The binder covered a patch of a bacterial AbrB/MazE/SpoVT family DNA-binding domain-containing protein made up of strands, the loops beside them and short helical segments. This surface mixed aliphatic side chains with charged and amide groups. The binder was a nanobody (VHH) of 118 residues, and both chains are numbered sequentially, without an antibody numbering scheme.

Target sequence: MIDGSGRMEFDDVEVIRDANLILMCRVGTKVVAVPPLRMLPGTTIARMGDRGRLVLPREVALNLGLV

Starting nanobody sequence: QVQLVESGGGLVQPGGSLRLSCAASGFTFSDNDMTWVRQAPGKGPEWIAVIISDGESYRTDSTKGRFTISRDNAKNTLYLQMTSLKPEDTALYYCAKAKDFETRTYYRGPGTQVTVSS

Backbone model:
């Protein structure tokens, strides 16, 4: 999960709605609104229906309640 | 053509409240997800809240629940109710809607300035 570079990685993330400036993502049991502009390299999800990895700056993950 | 025009900003003391409006035209408002974004001097844009076409809404935790997004589809108007305002909320606030989902481009208005001064 934490890789020690100030980044947090989340696996098995599902994009359940694309609102353009925001992707609604299921991460574990939570649904959070993730701005695509804050996603970091290594992220594999991009569009509605994608399932994969989400990589975020640690401060963004904290602000979304993921940690 | 798509047009978004924000209003309701101004100078307010800490602890105060404002309701921002975004008047929309040139598209079917009720079919579109709408967002509020703010940009403080010297900072990048910060997403605040989204309201999807079915009425569900989500907001950033960074405002600690003080801001509420809503919409009135009969009036083609998006709202942001702001309470317990703090100096760090000082920013240009604008609404946005998708232009192209593949390029992630969007339409936005010119914004309305909110200034919270102690």
């Amino acid at each position: 999960m934490i890789d020690g570079s100030g980044r947090m990685e989340f696996d098995d993330v599902e994009v359940i709605r694309d609102a353009n400036l925001i992707l609604m993502c299921r991460v574990g049991t939570k649904v959070v609104a993730v701005p695509p502009l804050r996603m970091l390299p290594g992220t594999t999800i991009a569009r509605m229906g994608d399932r994969g990895r989400l990589v975020l700056p640690r401060e963004v993950a904290l602000n979304l309640g993921l940690v | 053509q798509v047009q978004l025009v924000e209003s309701g900003g101004g100078l307010v003391q800490p602890g105060g409240s404002l309701r921002l409006s975004c008047a929309a035209s040139g598209f079917t408002f009720s079919d579109n997800d709408m967002t509020w974004v703010r940009q403080a001097p010297g900072k990048g844009p910060e997403w605040i809240a989204v309201i999807i076409s079915d009425g569900e809404s989500y907001r950033t935790d960074s405002t600690k629940g003080r801001f509420t997004i809503s919409r009135d589809n009969a009036k083609n108007t998006l709202y942001l109710q702001m309470t317990s305002l703090k100096p760090e909320d000082t920013a240009l606030y604008y609404c946005a809607k998708a232009k192209d989902f593949e390029t992630r481009t969007y339409y936005r208005g010119p914004g309305t300035q909110v200034t919270v001064s102690s």

All structures and outcomes below were computed, so each verdict reflects a prediction about the interface and not a measured affinity. Each step introduced one or more mutations into the parent sequence, meaning the best design up to that point.

In the starting model, the nanobody's CDR3 loop lay against target residues D18 to L21 and reached target P36 and A46. CDR1 met target R17, A19 and L21, CDR2 rested on target R17, I22 and M24, and the framework touched target I22, A33 and N63.

The first step combined A98P, F101S, E102D and T105D in CDR3, and predicted binding was weaker. In the parent, A98 had rested on target N20, F101 had covered target D18, A19 and N20, and the T105 backbone had hydrogen-bonded to that same asparagine. The variant could not be placed reliably, so no single mutation could be blamed, and the parent was retained.

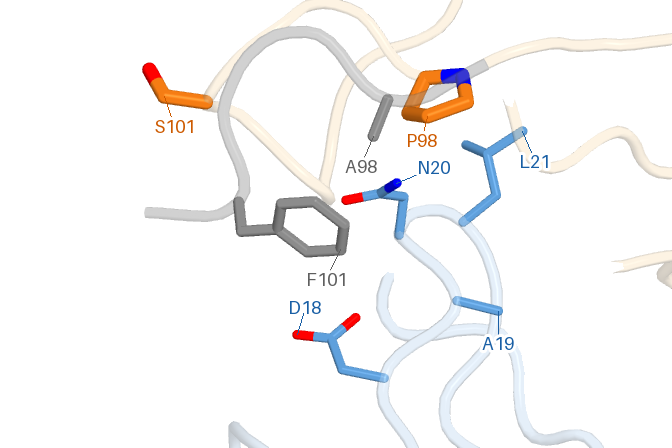
Binder mutations F101S and A98P, with old side chains in gray, new ones in orange and target D18, A19, N20 and L21 in blue. The close-ups each come from a single predicted structure, whose polar contacts are dashed; some don't hold up in repeat predictions, and the text doesn't count them.

F101K alone was predicted to be neutral. Lysine still lay against target N20 but gave up the ring's contacts with target D18 and A19, and binder D33 lost its salt bridge to target R17. These interactions apparently contributed little on balance. The mutation was not carried forward.

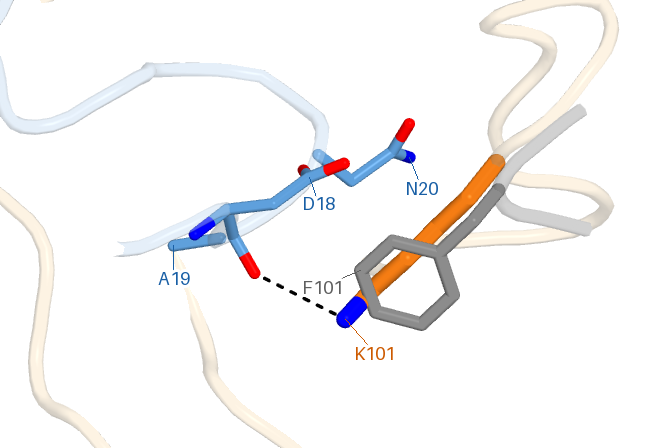
Binder mutation F101K beside target D18, A19 and N20.

With T105S, the modelled interface was about as good as before. This CDR3 residue bonded to target N20 through its backbone, which serine did equally, so the missing methyl group probably mattered little. Binder Y58 added a contact with target V31, and the parent sequence stayed unchanged.

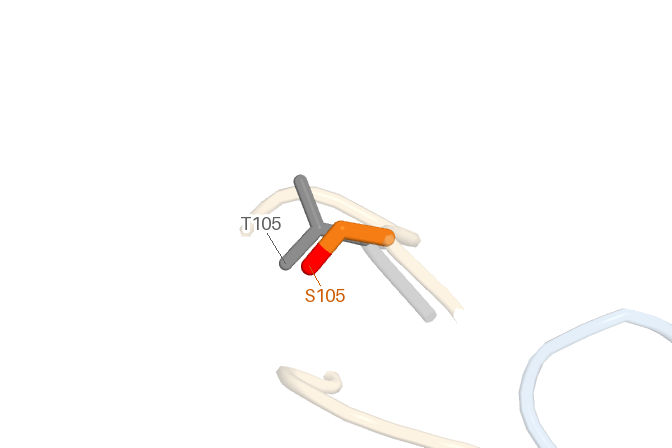
Binder mutation T105S, with no target residue near enough to be drawn.

D33N, in CDR1, was predicted to be beneficial. Aspartate had paired with target R17 and touched target A19, whereas the neutral amide only grazed the alanine. In the framework, the P45 backbone gained a hydrogen bond to target R38 and E46 engaged target N63, although T105 in CDR3 lost its bond to target N20. The benefit may therefore have come from how the whole nanobody settled. This variant became the parent sequence.

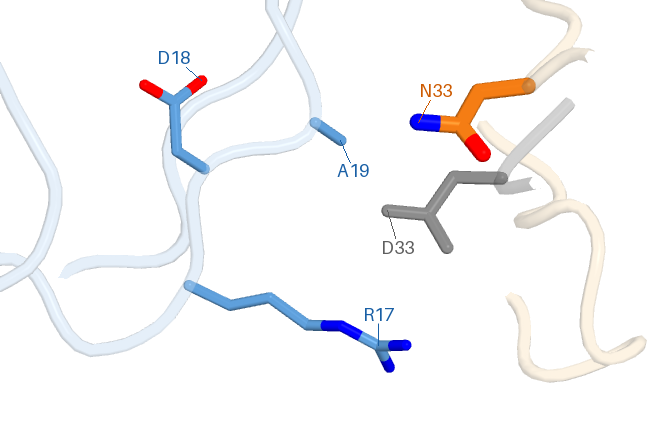
Binder mutation D33N beside target R17, D18 and A19.

F101K was then made in this background, and predicted binding was stronger. Phenylalanine had leaned on target N20, which lysine hardly reached, but binder N33 now hydrogen-bonded to that residue, while I52 gained contact with target A19 and A98 with target L21. Since the same mutation had been neutral earlier, its effect seemed indirect and dependent on context. It was carried forward.

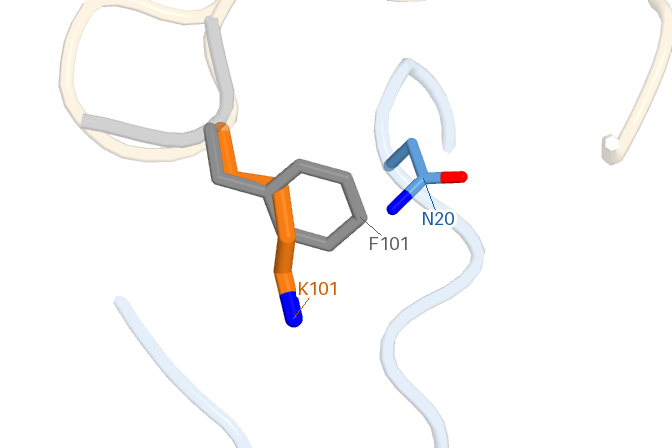
Binder mutation F101K beside target N20.

A98F made the nanobody far less likely to bind, by the model. Alanine had fitted against target N20 and L21, and with phenylalanine no trustworthy arrangement of the complex emerged. There was probably too little room for a ring between the base of CDR3 and this target loop. Alanine was kept.

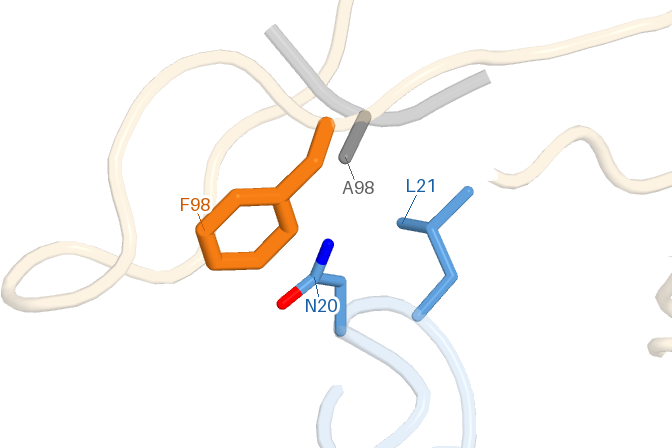
Binder mutation A98F beside target N20 and L21.

The next step brought together N33D, I52F, E102I and T105E, and the modelled interface improved. In CDR2, F52 preserved isoleucine's contacts with target R17 and A19 and extended to target M24, whose flexible, sulfur-containing side chain suits an aromatic partner. D33 exchanged a hydrogen bond to target N20 for contact with target A19. In CDR3, the I102 backbone bonded to target R47, where glutamate had made no lasting contact, and position 105 remained at the fringe of target L21.

Binder D100, T103 and R104 also gained hydrogen bonds to target N20, while Y58 released target R17 and W47 released target R38. This step alone could not apportion the benefit, and all four mutations entered the parent sequence.

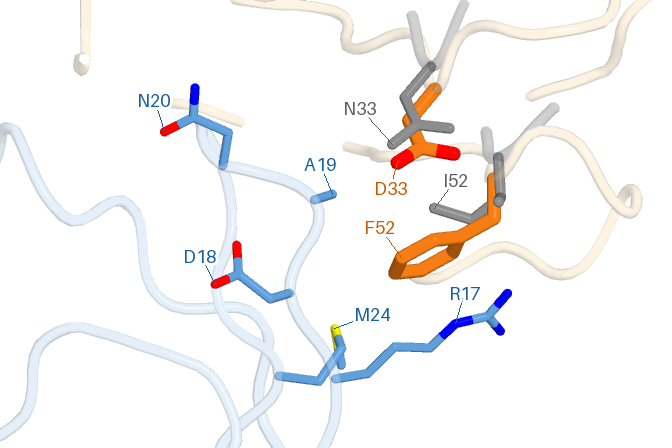
Binder mutations I52F and N33D with target R17, D18, A19, N20 and M24.

Together, V50I, D54S, I102V and Y106E were predicted to be strongly deleterious. I50 still touched target I22, but S54 could not maintain the salt bridge to target R17, and V102 lacked the backbone bond to target R47. E106 lost target L37 and set a charge against the nonpolar target L21. A new salt bridge from R104 to target D18 evidently did not offset these and other losses, and the set was discarded.

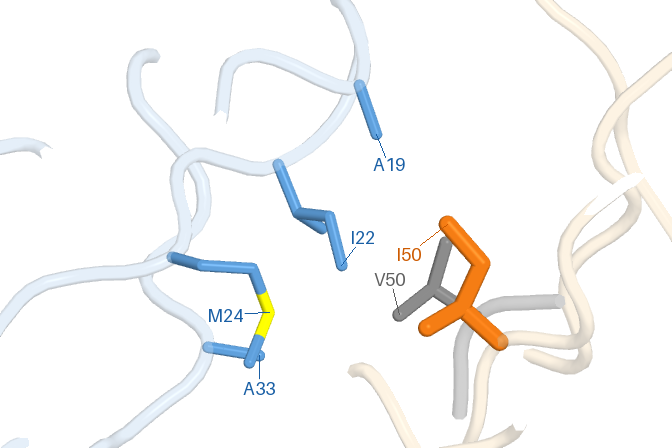
Binder mutation V50I among target A19, I22, M24 and A33.

After F52Y, predicted binding was much weaker. Tyrosine stayed on target R17 and A19 but no longer contacted target M24. Its hydroxyl may have been hard to accommodate near the methionine, displacing the ring. The parent kept phenylalanine.

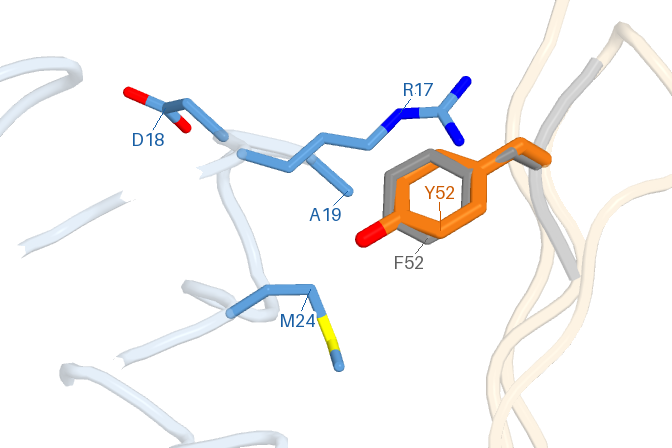
Binder mutation F52Y with target R17, D18, A19 and M24.

The reversion F52I was predicted to be very harmful. Isoleucine held only target R17, losing target A19 and M24. Binder D33 also left target A19, and R104 traded a hydrogen bond to target N20 for a salt bridge to target D18. By isolating position 52, this rejected variant suggested that phenylalanine had contributed to the earlier combined gain.

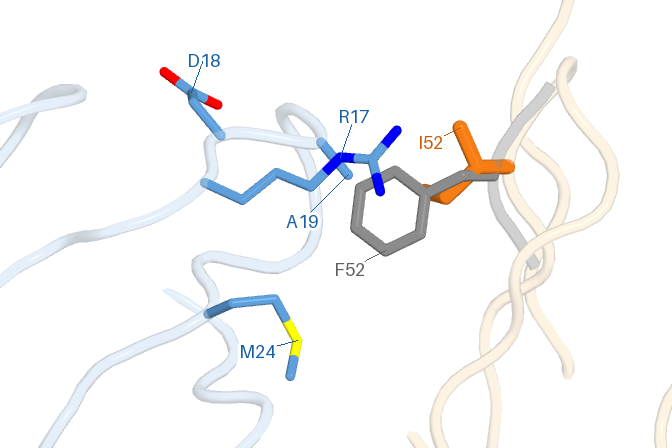
Binder mutation F52I with target R17, D18, A19 and M24.

Y106A caused the modelled interface to deteriorate. This CDR3 tyrosine had spanned target L21 and L37, whereas alanine reached only the former. The likely cost was poorer coverage of the hydrophobic leucines, and tyrosine was retained.

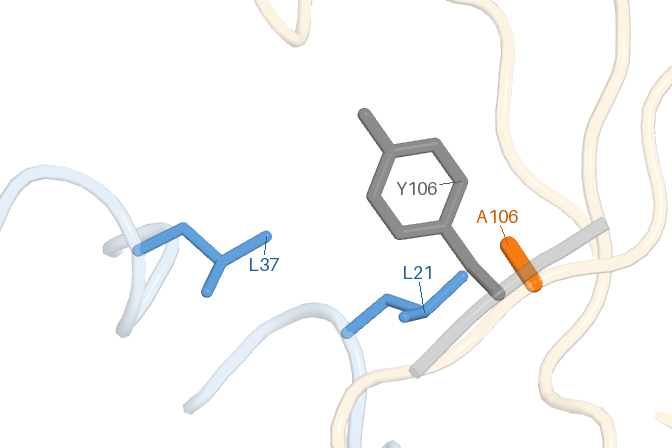
Binder mutation Y106A beside target L21 and L37.

R104M, also in CDR3, weakened predicted binding sharply. Arginine had hydrogen-bonded to the target N20 side chain and to the backbone of target N20 and A46, while lying along target P36 and L37. Methionine preserved only the nonpolar contacts. Binder T103 also lost its bond to target N20, and framework T60 and S62 loosened their hold on target N63. Arginine's hydrogen bonds seemed to outweigh any repulsion from nearby target R47, and it stayed.

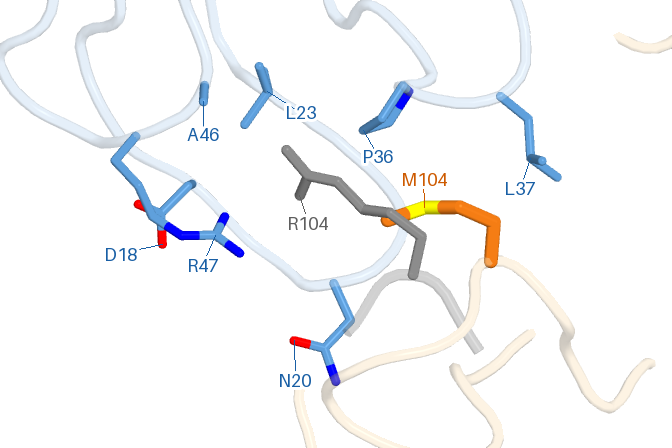
Binder mutation R104M with target residues including N20, P36, L37, A46 and R47.

The combination of F52E, E56Y, Y58I and Y106I was predicted to be harmless, though no better than the parent. E52 lost target M24 but formed a salt bridge with target R17, a role that binder positions 54 and 56 gave up, and Y56 lay against that arginine. I58 touched target I22 as well as M24, while I106 kept target L21 without L37. The relocated charge pair and added aliphatic contact may have compensated for the missing phenylalanine. The parent sequence was not replaced.

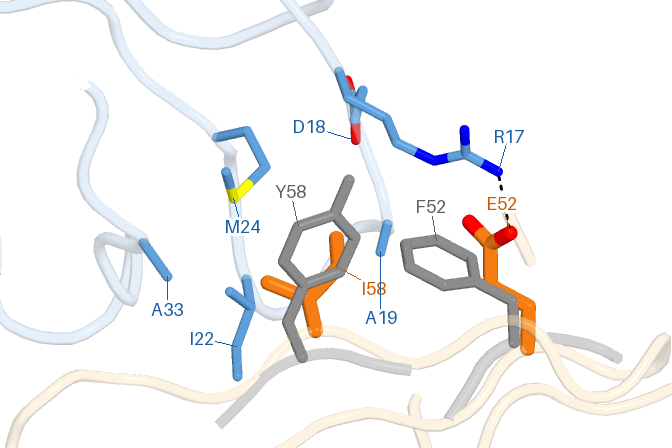
Binder mutations F52E and Y58I near target R17, A19, I22 and M24, with the old binder superposed on the new pose.

With D33E, T35M, K97Y and R104K, the modelled interface deteriorated greatly. E33 gained hydrogen bonds to the backbone of target N20 and L21, M35 met target I22, and Y97 found no stable partner. Of arginine's contacts, K104 retained only target L37. The nanobody also shifted, breaking framework bonds to target R38 and N63. These losses plausibly outweighed the gains in CDR1, and none of the mutations was kept.

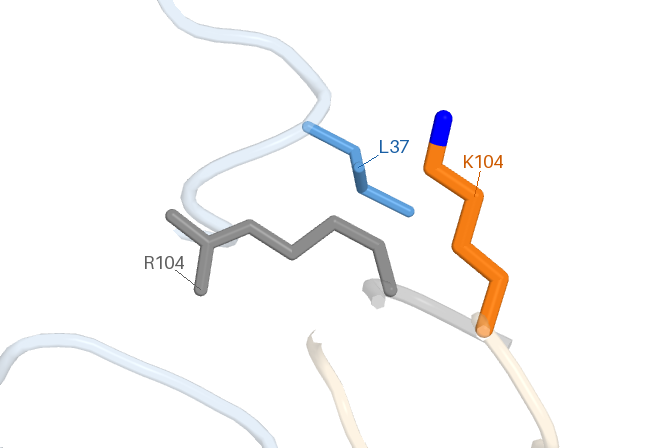
Binder mutation R104K beside target L37, with the old binder superposed on the new pose.

A variant carrying Y58V, A98I, T103Q and R104W was much less likely to bind, by the model. Its placement was too uncertain for new contacts to be read. In the parent, Y58 had touched target M24 and the other residues had all engaged target N20. Bulk at position 98 and loss of arginine had each been unfavorable alone, making them plausible causes. The variant was set aside.

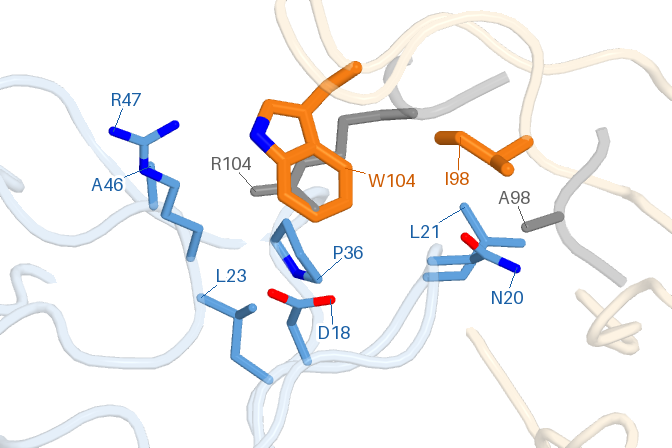
Binder mutations R104W and A98I with target residues including N20, L21, P36 and A46.

F52Y, K101Y, I102D and R104N were jointly predicted to be highly deleterious, and were not adopted. No dependable binding geometry was obtained. F52Y had already been costly alone, and asparagine was probably too short to link target N20 and A46 as arginine had, but the individual effects could not be separated.

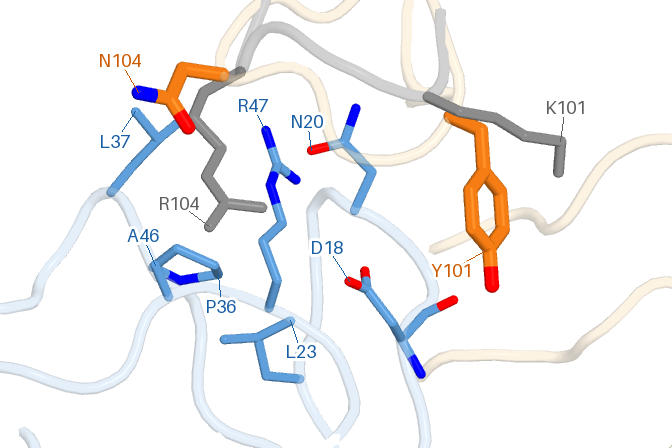
Binder mutations R104N and K101Y near target N20, P36, A46 and R47, with the variant superposed on the earlier design's pose.

For V50D, predicted binding was far weaker. This CDR2 valine had sat against target I22, and the aspartate variant had no well-defined position on the target. Burying a carboxylate against an aliphatic side chain strips away its water without supplying a partner, which could explain the result. Valine remained.

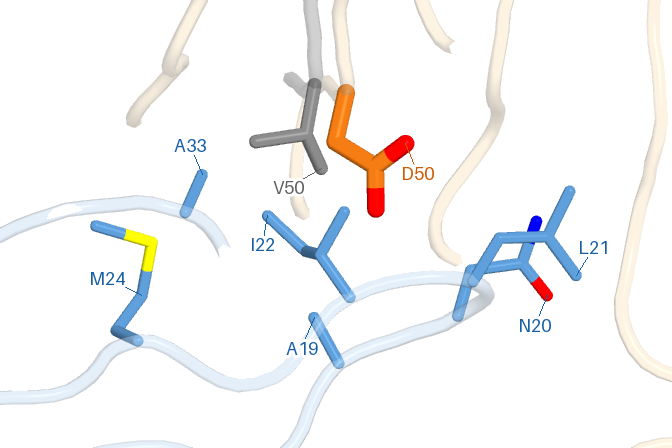
Binder mutation V50D with target residues including A19, I22, M24 and A33.

R104K on its own was predicted to be severely harmful. Lysine preserved the positive charge, a hydrogen bond to target N20 and contact with target P36 and L37, but lost the bonds to the backbone of target N20 and A46. The site thus appeared to need the broad guanidinium group, which can donate to separated acceptors at once. The mutation was rejected.

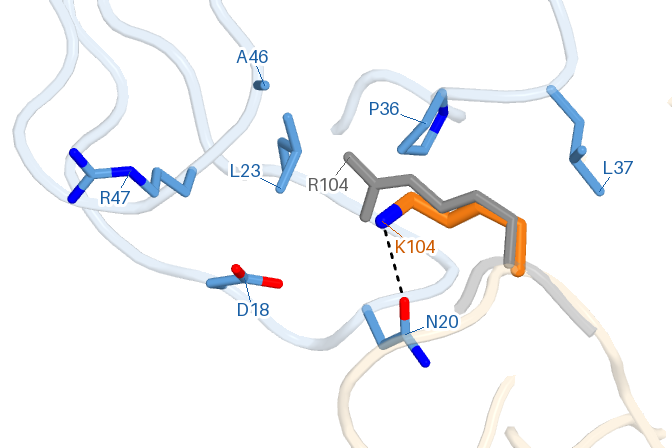
Binder mutation R104K with target residues including N20, P36, L37, A46 and R47.

The best design overall was the parent sequence established at the seventh step. It differed from the start by I52F, F101K, E102I and T105E, with position 33 back at aspartate. Its interface was modelled with confidence, and its predicted binding was far stronger than that of the starting nanobody.

Final nanobody sequence: QVQLVESGGGLVQPGGSLRLSCAASGFTFSDNDMTWVRQAPGKGPEWIAVIFSDGESYRTDSTKGRFTISRDNAKNTLYLQMTSLKPEDTALYYCAKAKDKITREYYRGPGTQVTVSS

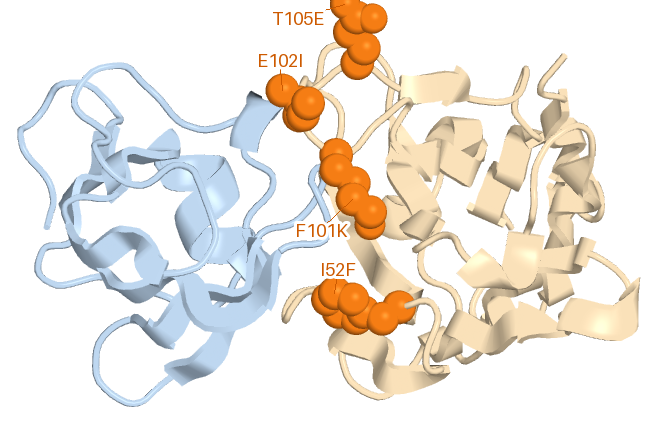
The whole final complex, with the target in pale blue, the binder in pale orange and side chains that differ from the start as orange spheres.

Taken together, the predictions favored a binder that surrounded target N20 with hydrogen bonds and covered the adjacent nonpolar surface. In CDR3, this meant arginine at 104 to reach the target backbone, a small alanine at 98 against target N20 and L21, and tyrosine at 106 across target L21 and L37. Binder positions 100, 102 and 103 acted through their backbones, while 101 and 105 were peripheral and accepted polar side chains.

In CDR2, the predictions favored nonpolar valine at 50 on target I22, phenylalanine at 52 across target R17, A19 and M24, and acidic side chains near target R17. These sat at binder positions 54 and 56, although glutamate at 52 served comparably when accompanied by other changes. Framework residues 45 to 47 and 60 to 62 completed the interface, notably at target L37, R38 and N63, but were never varied. The changes to avoid, by the model, were bulk at binder position 98, a buried charge at 50, tyrosine or isoleucine in place of F52, truncation of Y106, and replacement of R104, even by lysine.